Antibody Fv design against a DUF4625 domain-containing protein

The target is a DUF4625 domain-containing protein from Bacteroidota.

Target sequence: MRYFIVLLSITLITFSCTKPNHTPEGPTDVRIRNITDQDFSNVFVDTGGGNHNYGNIAAGDETGYHRFEKAYPDAEVTVMINGEEYTTGKQDYTFATYIGPDKITYEVYILNPGQKKLAVDIILEGPIEDK

Starting Fv, numbered sequentially along each chain: VH: EVKLEESGGGLVQPGGSMKLSCAASGFTFSDHNMDWVRQSPEKGLEWVAEIYSKDNGYAIHYAESVKGRFTVSRDDSKSSVYLQMNSLRAEDTGIYYCSGHKLYYWGQGTLVTVSA VL: QVVLTQSPGIMSASPGEKVTITCSASSSGGLTYWFQQKPGTSPKLWIYSTSNLMSGVPARFRGSGSGTSYSLTISRMEAEDAATYYCQQNRKGIKTFGGGTKLEIK

Co-folded model of the target and the binder:
Amino acid sequence: MRYFIVLLSITLITFSCTKPNHTPEGPTDVRIRNITDQDFSNVFVDTGGGNHNYGNIAAGDETGYHRFEKAYPDAEVTVMINGEEYTTGKQDYTFATYIGPDKITYEVYILNPGQKKLAVDIILEGPIEDK
Amino acid sequence: EVKLEESGGGLVQPGGSMKLSCAASGFTFSDHNMDWVRQSPEKGLEWVAEIYSKDNGYAIHYAESVKGRFTVSRDDSKSSVYLQMNSLRAEDTGIYYCSGHKLYYWGQGTLVTVSA
Amino acid sequence: QVVLTQSPGIMSASPGEKVTITCSASSSGGLTYWFQQKPGTSPKLWIYSTSNLMSGVPARFRGSGSGTSYSLTISRMEAEDAATYYCQQNRKGIKTFGGGTKLEIK
């Protein structure tokens, strides 16, 4: 009867998301731009690296920046419009990575009013600024 | 293994109509948006249309060049997406790809030739 | 909608040579995606979100850019890198490809 020595190989996953010239995953300054003709209230944003409530954003208006630890190019955004909840729904972060130490805008538009669905379009505003 | 298989291409006269089909397998089709992308030697890759998942209300976007002439649809029970092409023009000639999951999955394409 | 202009349309490179393919956007701020296509095959997503290599893409590839100017760089050309490369962006539900750059091996 033969026994096998089980070598526990610890596979170091060296892709801790590091590449040559490693870029930090954050922090990321994020503002929300309402490009719809509807007033938003109770604007909640989850960047996949943190969340924040921006309060109210009038039609066509935008917020100041909030600093998140990390942010993806897409976000879960939920707002109230005339007492009804509109949302992006679940976000699929496949083929996405954290933006890194940049300022970004999530432009929010209505994807499907019948299902109260939002979508976002990202704008890269430039490197993050020291506080 | 993900597979996307386009069919329905062929020769059609200008002003004619044609319907393309794409059968998908190997992933949860109803969770994903699906795209049509075409390719010609003159223009390279050109996005044509996207139909969103059920959870996004089957929202639809078209390239301006095909709006009003093409209709995208899907049947989640058959894991299939379709492209109805009407009022075809010579510039619609090309290989039509079915694509999904943020343009990560691609079929092999089906050739559409619009020629007198 | 955004217009993406690739340059050059066609280029050749010798093995080991540095290659740069550019993609110019008509408006600022988007994320750029790159696709590789070899003759007789479907396009493959190659670089996503401007600078991130898809799994299996050789480390000699690099994506970069911001604003209206984006590039795909190959630090050392290999024969297997000969292909057509397309840039692509998404803007408000509209997907746009660049015109493509055919990269040939000398």

All structures and effects on binding described here are computed predictions, not measurements.

The first mutant combines VH Y52F with VL Y33M and K92P, and its predicted affinity is far lower than that of the starting design. Originally, VH Y52 rests against target L111, VL K92 meets target I35 and hydrogen-bonds through its backbone to target D121, and VL Y33 has no stable target contact. Proline lacks a backbone NH and may disrupt that bond, but the mutant cannot be placed reliably, so the cause is uncertain.

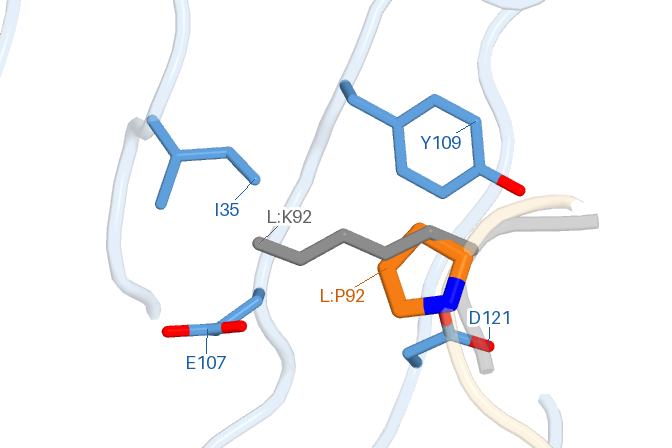
VL K92P beside target I35, E107, Y109 and D121, with the old side chain gray, the new one orange and target residues blue. Here and below, any dashes link polar atoms that lie close in one sampled model; the text goes by what most predictions agree on, which may be fewer bonds.

Combining VH Y52W and K102R with VL Y48H is expected to reduce affinity sharply. These replacements alter VH Y52's contact with target L111, VH K102's salt bridge to target D74 and hydrogen bond to the target D92 backbone, and the contact of framework residue VL Y48 with target F95 and A96. Again no dependable binding mode emerges, and the starting sequence remains the working design.

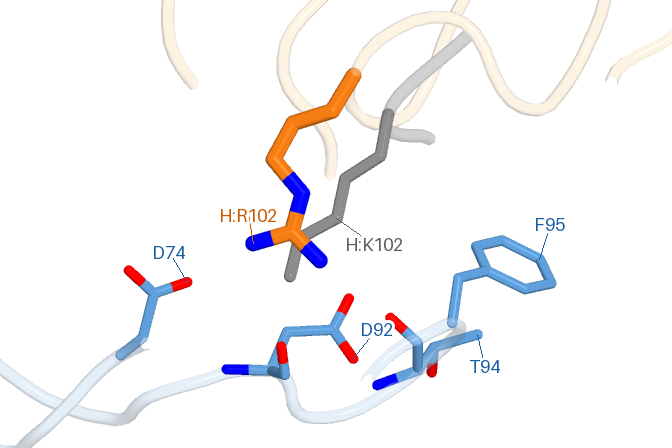
VH K102R, overlaid on the starting pose, near target D74, D92, T94 and F95.

VH Y104L together with VL S51Y is predicted to improve binding. In CDR-H3, leucine takes over the tyrosine's contact with target F95, so an aromatic ring appears unnecessary there. In CDR-L2, VL S51 had no lasting contact, whereas Y51 grazes target T18, K19, I99, D102 and L124. VL T50 and S66 also close in on target L124, and VL G67 forms a backbone hydrogen bond with it. Fuller burial of this leucine may explain the gain. Both replacements enter the working design.

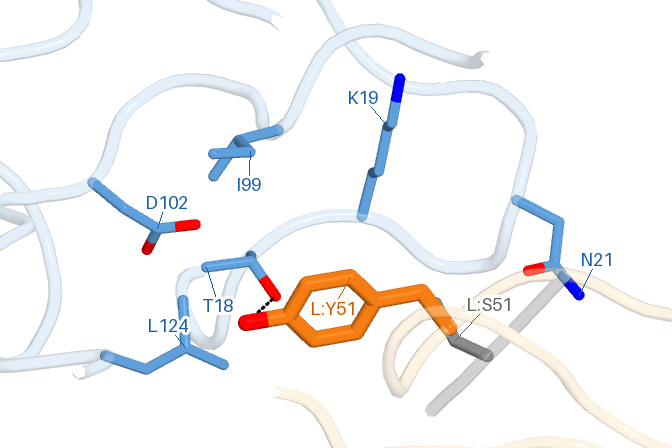
VL S51Y near target T18, K19, N21, I99, D102 and L124.

With VH D55T, VH H101R and VL G29D, predicted affinity is much lower. In the working design, VH D55 only skims target Q115 and K117, VH H101 lies against target T94 and F95, and VL G29 shares a backbone hydrogen bond with target L124. A long arginine or the loss of a flexible glycine could disturb these sites, but the modelled complex is too uncertain to tell.

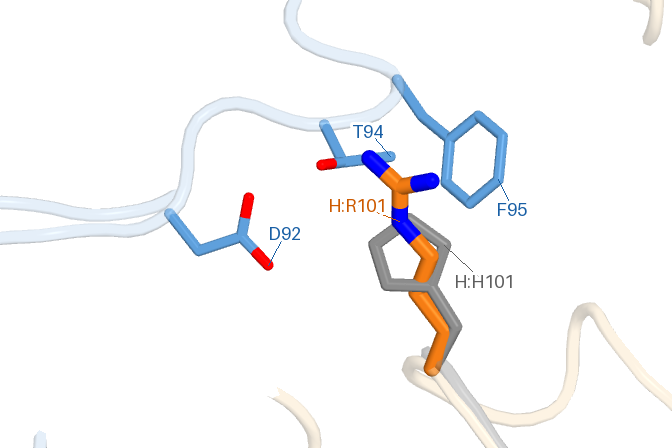
VH H101R, overlaid on the working design's pose, near target D92, T94 and F95.

A mutant carrying VH K102R, VH L104N and VL G93Y is predicted to impair binding. VH R102 preserves the lysine's bonds to target D74 and D92. VH N104 still meets target F95, although a polar amide is probably a poorer partner for that ring than leucine. In CDR-L3, VL Y93 loses the glycine's backbone hydrogen bond to target Y109 and only brushes it, perhaps because it is too bulky.

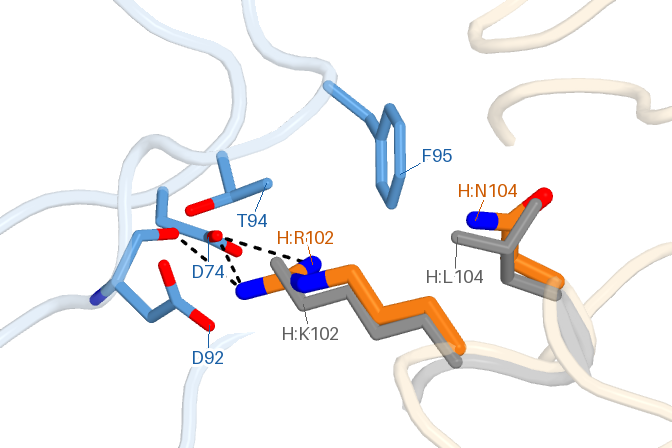
VH K102R and L104N near target D74, D92, T94 and F95.

VH H101N with VL Y51S and N90D is expected to reduce affinity greatly. VH N101 keeps just a faint contact with target F95, where histidine covered both T94 and F95, and VL S51 gives up the tyrosine's peripheral contacts. VL D90, like the asparagine, is at the edge of target D121, but now bears the same charge. Its neighbor VL R91 loses a salt bridge to target E107 and contact with target I123, while also leaving the like-charged target R33. Lost packing and acid repulsion could both contribute.

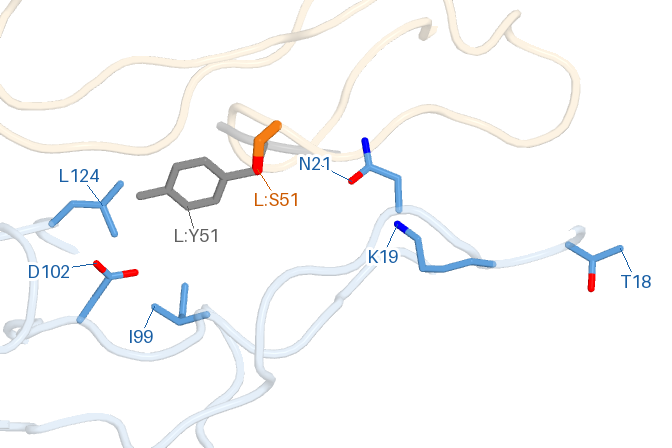
VL Y51S near target T18, K19, N21, I99, D102 and L124.

Predicted affinity is lower for the pair VH G57D and VL L31I. The backbone of VH G57 hydrogen-bonds to target N112 and Q115; aspartate merely leans on Q115, and VH N56 slips off target L111. VL I31 retains the leucine's contacts with target I122 and L124 but no longer reaches target P73. VL Y51 settles more firmly on target L124, apparently without making up the difference.

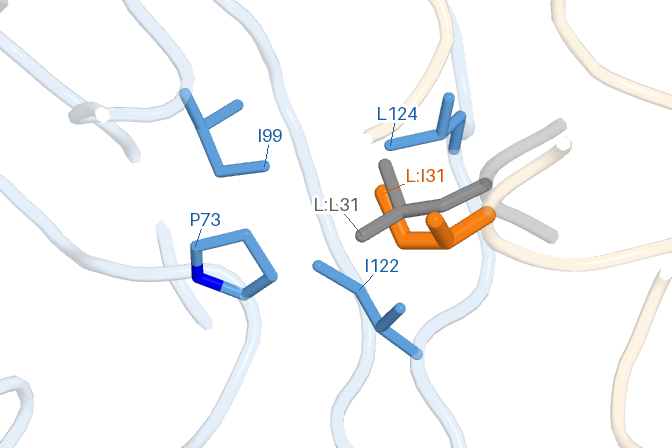
VL L31I among target P73, I99, I122 and L124.

The combination of VH G57I with VL L31V and Y51W is predicted to impair binding. VH I57 trades the glycine's hydrogen bonds for nonpolar contact with target Q115 and K117. The shorter VL V31 loses its hold on the target, and VL W51 brushes only target L124. The Fv shifts, and although CDR-H2 finds new contacts, VH N56 and A59 leave target L111 and VH K102 loses its salt bridge. Both this mutant and the previous one suggest that glycine suits VH 57 and leucine suits VL 31, though neither separates the two.

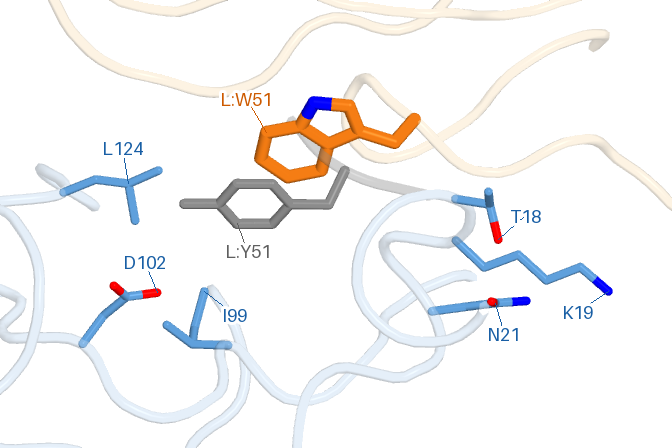
VL Y51W near target T18, K19, N21, I99, D102 and L124.

Pairing VH L104F with VL R91S is expected to reduce affinity. VH F104 contacts target F95 as leucine does. VL S91, however, only skims target D121, giving up the arginine's salt bridge to target E107 and its contact with target I123. VL K92 takes over the bridge, but the VL G29 bond to target L124 disappears. Serine may be too small to fill this site.

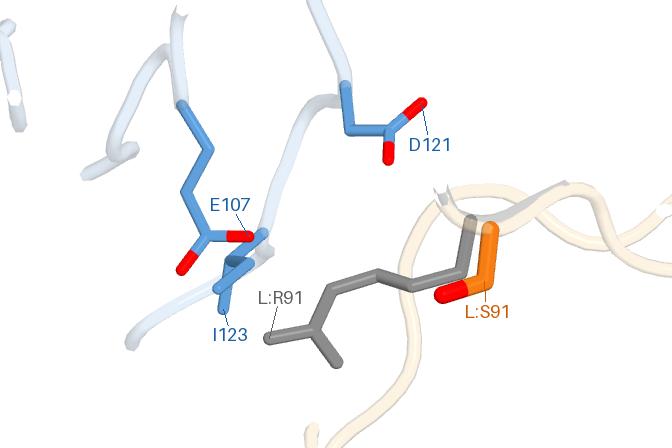
VL R91S near target E107, D121 and I123.

For VH N56S with VL Y51S and K92Q, predicted affinity is far lower. VH S56 makes only glancing contacts where asparagine sat against target L111, and VH G57 loses its bond to target Q115. VL S51 is again out of contact, and VL T50 and S66 release target L124. VL Q92 keeps the lysine's contacts and adds one with target Y109, so the loss more plausibly comes from the two serines.

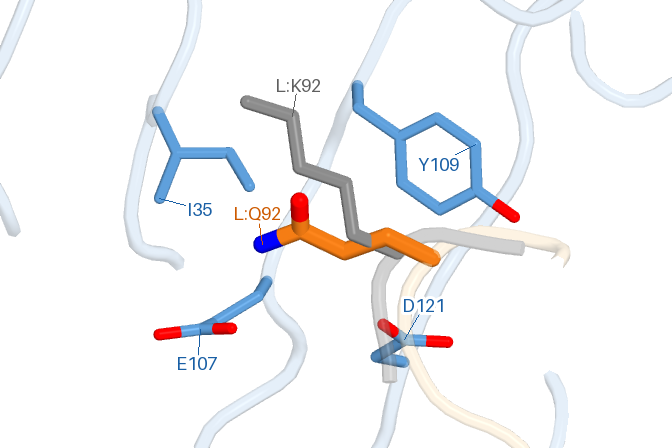
VL K92Q near target I35, E107, Y109 and D121.

VL Y48F and G93S together are expected to enhance affinity. VL S93 keeps the backbone hydrogen bond to target Y109 and adds a side-chain bond and close contact with the same residue. A small hydroxyl side chain seems to fit where tyrosine did not. VL F48 moves from target F95 to T97, and VL R91 is no longer near target R33. The serine offers the clearer explanation, though it is not tested alone. The working design takes both replacements.

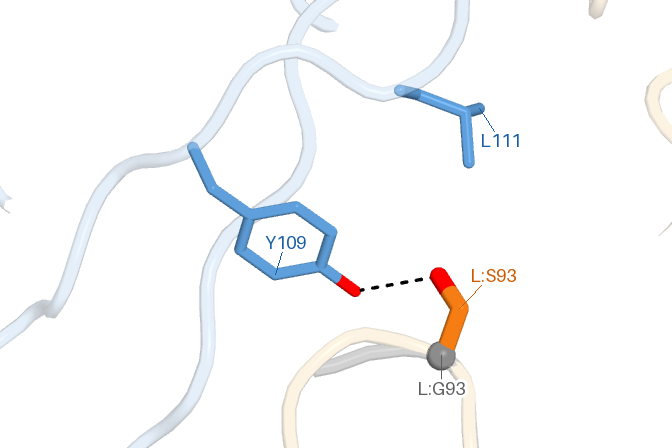
VL G93S near target Y109 and L111.

Introducing VH S53D with VL G29M and K92L is predicted to impair binding. VH 53 has no consistent target contact before or after. VL G29 by now only skims target I122, I123 and L124, and methionine brushes I122 alone. VL L92 keeps the backbone bond to target D121 but swaps target I35 for Y109. CDR-H3 contacts rearrange, and VL T50 and S66 leave target L124. That loss, or the removal of a positive charge near target acids, may be responsible.

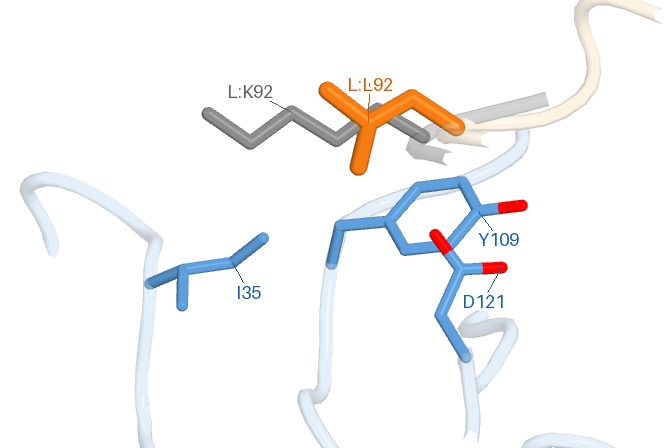
VL K92L near target I35, Y109 and D121.

Predicted affinity is much lower with VH K102A and VL R91Y. Alanine cannot form the lysine's salt bridge to target D74 and is left without a stable contact. VL Y91 exchanges the arginine's salt bridges to target E107 and D121, and its contact with I123, for a hydrogen bond to E107 and contact with D121. The Fv shifts, possibly because both chains lose charged anchors at once.

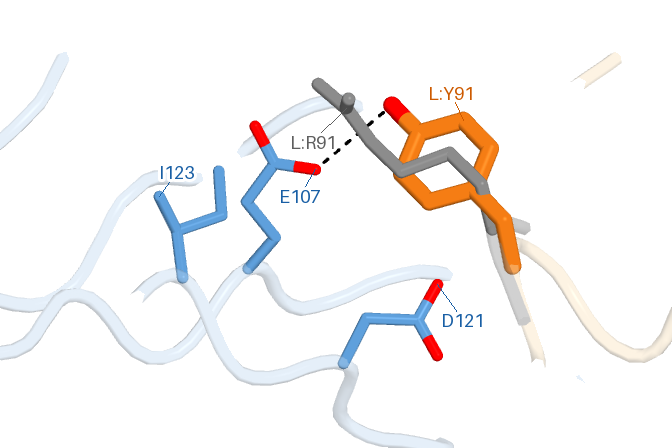
VL R91Y near target E107, D121 and I123.

The mutant with VL G30L, F48Y and R91Y is predicted to improve binding. VL Y91 again gives up the salt bridges, hydrogen-bonding to target E107 and lying against E107 and D121. The restored VL Y48 moves from target T97 to F95 and A96, while VL L30, like the glycine, only grazes target I122 and I123. The Fv shifts: VL T50, S66 and G67 leave target L124, but VL M54 gains target F95, VH H101 gains target T94, and VH K102 regains its bond to the target D92 backbone. Tyrosine is thus acceptable at VL 91 in this setting, which points to VH K102A as the likelier cause of the previous loss. All three replacements join the working design.

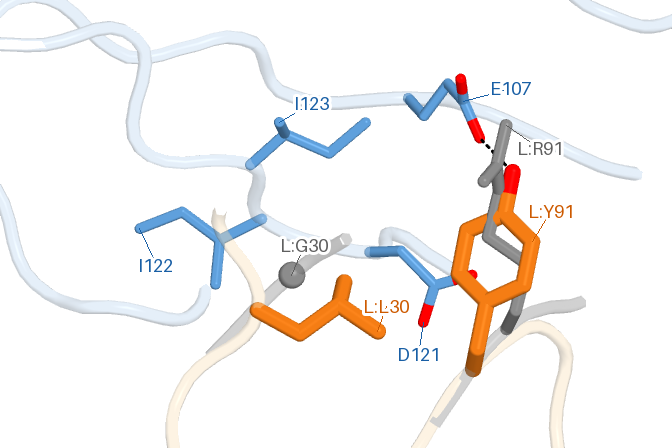
VL R91Y and G30L near target E107, D121, I122 and I123.

VL N52D with S93D is expected to reduce affinity substantially. VL D52 still rests on target T97, and VL D93 keeps the serine's hydrogen bonds to target Y109 while fitting more closely against it. The contacts do not explain the loss, although partly burying new negative charges may be costly.

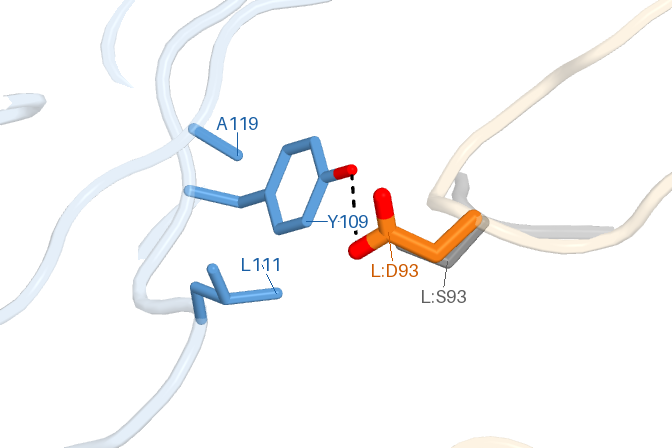
VL S93D near target Y109, L111 and A119.

The best design carries VH Y104L and VL G30L, S51Y, R91Y and G93S. Its predicted affinity is far higher than the starting design's, and its interface is modelled with confidence.

Final sequence: VH: EVKLEESGGGLVQPGGSMKLSCAASGFTFSDHNMDWVRQSPEKGLEWVAEIYSKDNGYAIHYAESVKGRFTVSRDDSKSSVYLQMNSLRAEDTGIYYCSGHKLLYWGQGTLVTVSA VL: QVVLTQSPGIMSASPGEKVTITCSASSSGLLTYWFQQKPGTSPKLWIYSTYNLMSGVPARFRGSGSGTSYSLTISRMEAEDAATYYCQQNYKSIKTFGGGTKLEIK

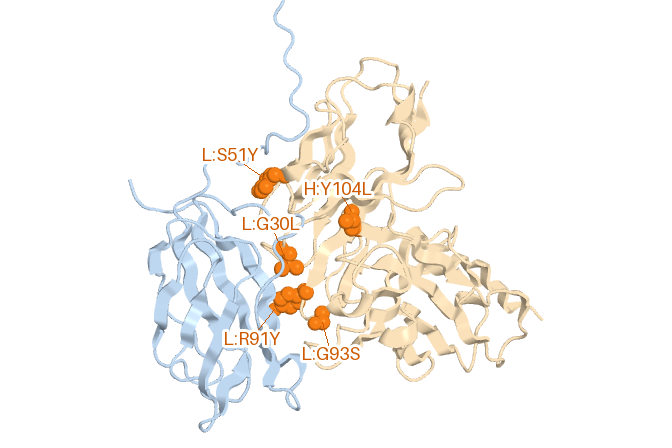
The whole final complex, with the target pale blue, the binder pale orange and side chains that differ from the start as orange spheres.

The predictions favor a binder that covers target F95 with VH H101, a leucine at VH 104, and VL Y48 and M54, while VH K102 supplies a positive charge to target D74. They favor leucine at VL 31 for target P73, I122 and L124, and VH Y52, N56 and A59 around target L111, with glycine at VH 57 for backbone bonding. In CDR-L3, they favor tyrosine or arginine at VL 91 facing target E107 and D121, lysine at VL 92, and a small hydroxyl at VL 93 for target Y109. Tyrosine at VL 51 also appears useful despite its light contacts.

The predictions disfavor removing the charge at VH 102, shrinking VL 31 or 91, and adding bulk at VH 57 or a large ring at VL 93. Every mutant that introduces an aspartate also has lower predicted affinity. Because replacements are always made in combination, these preferences for single positions remain inferences.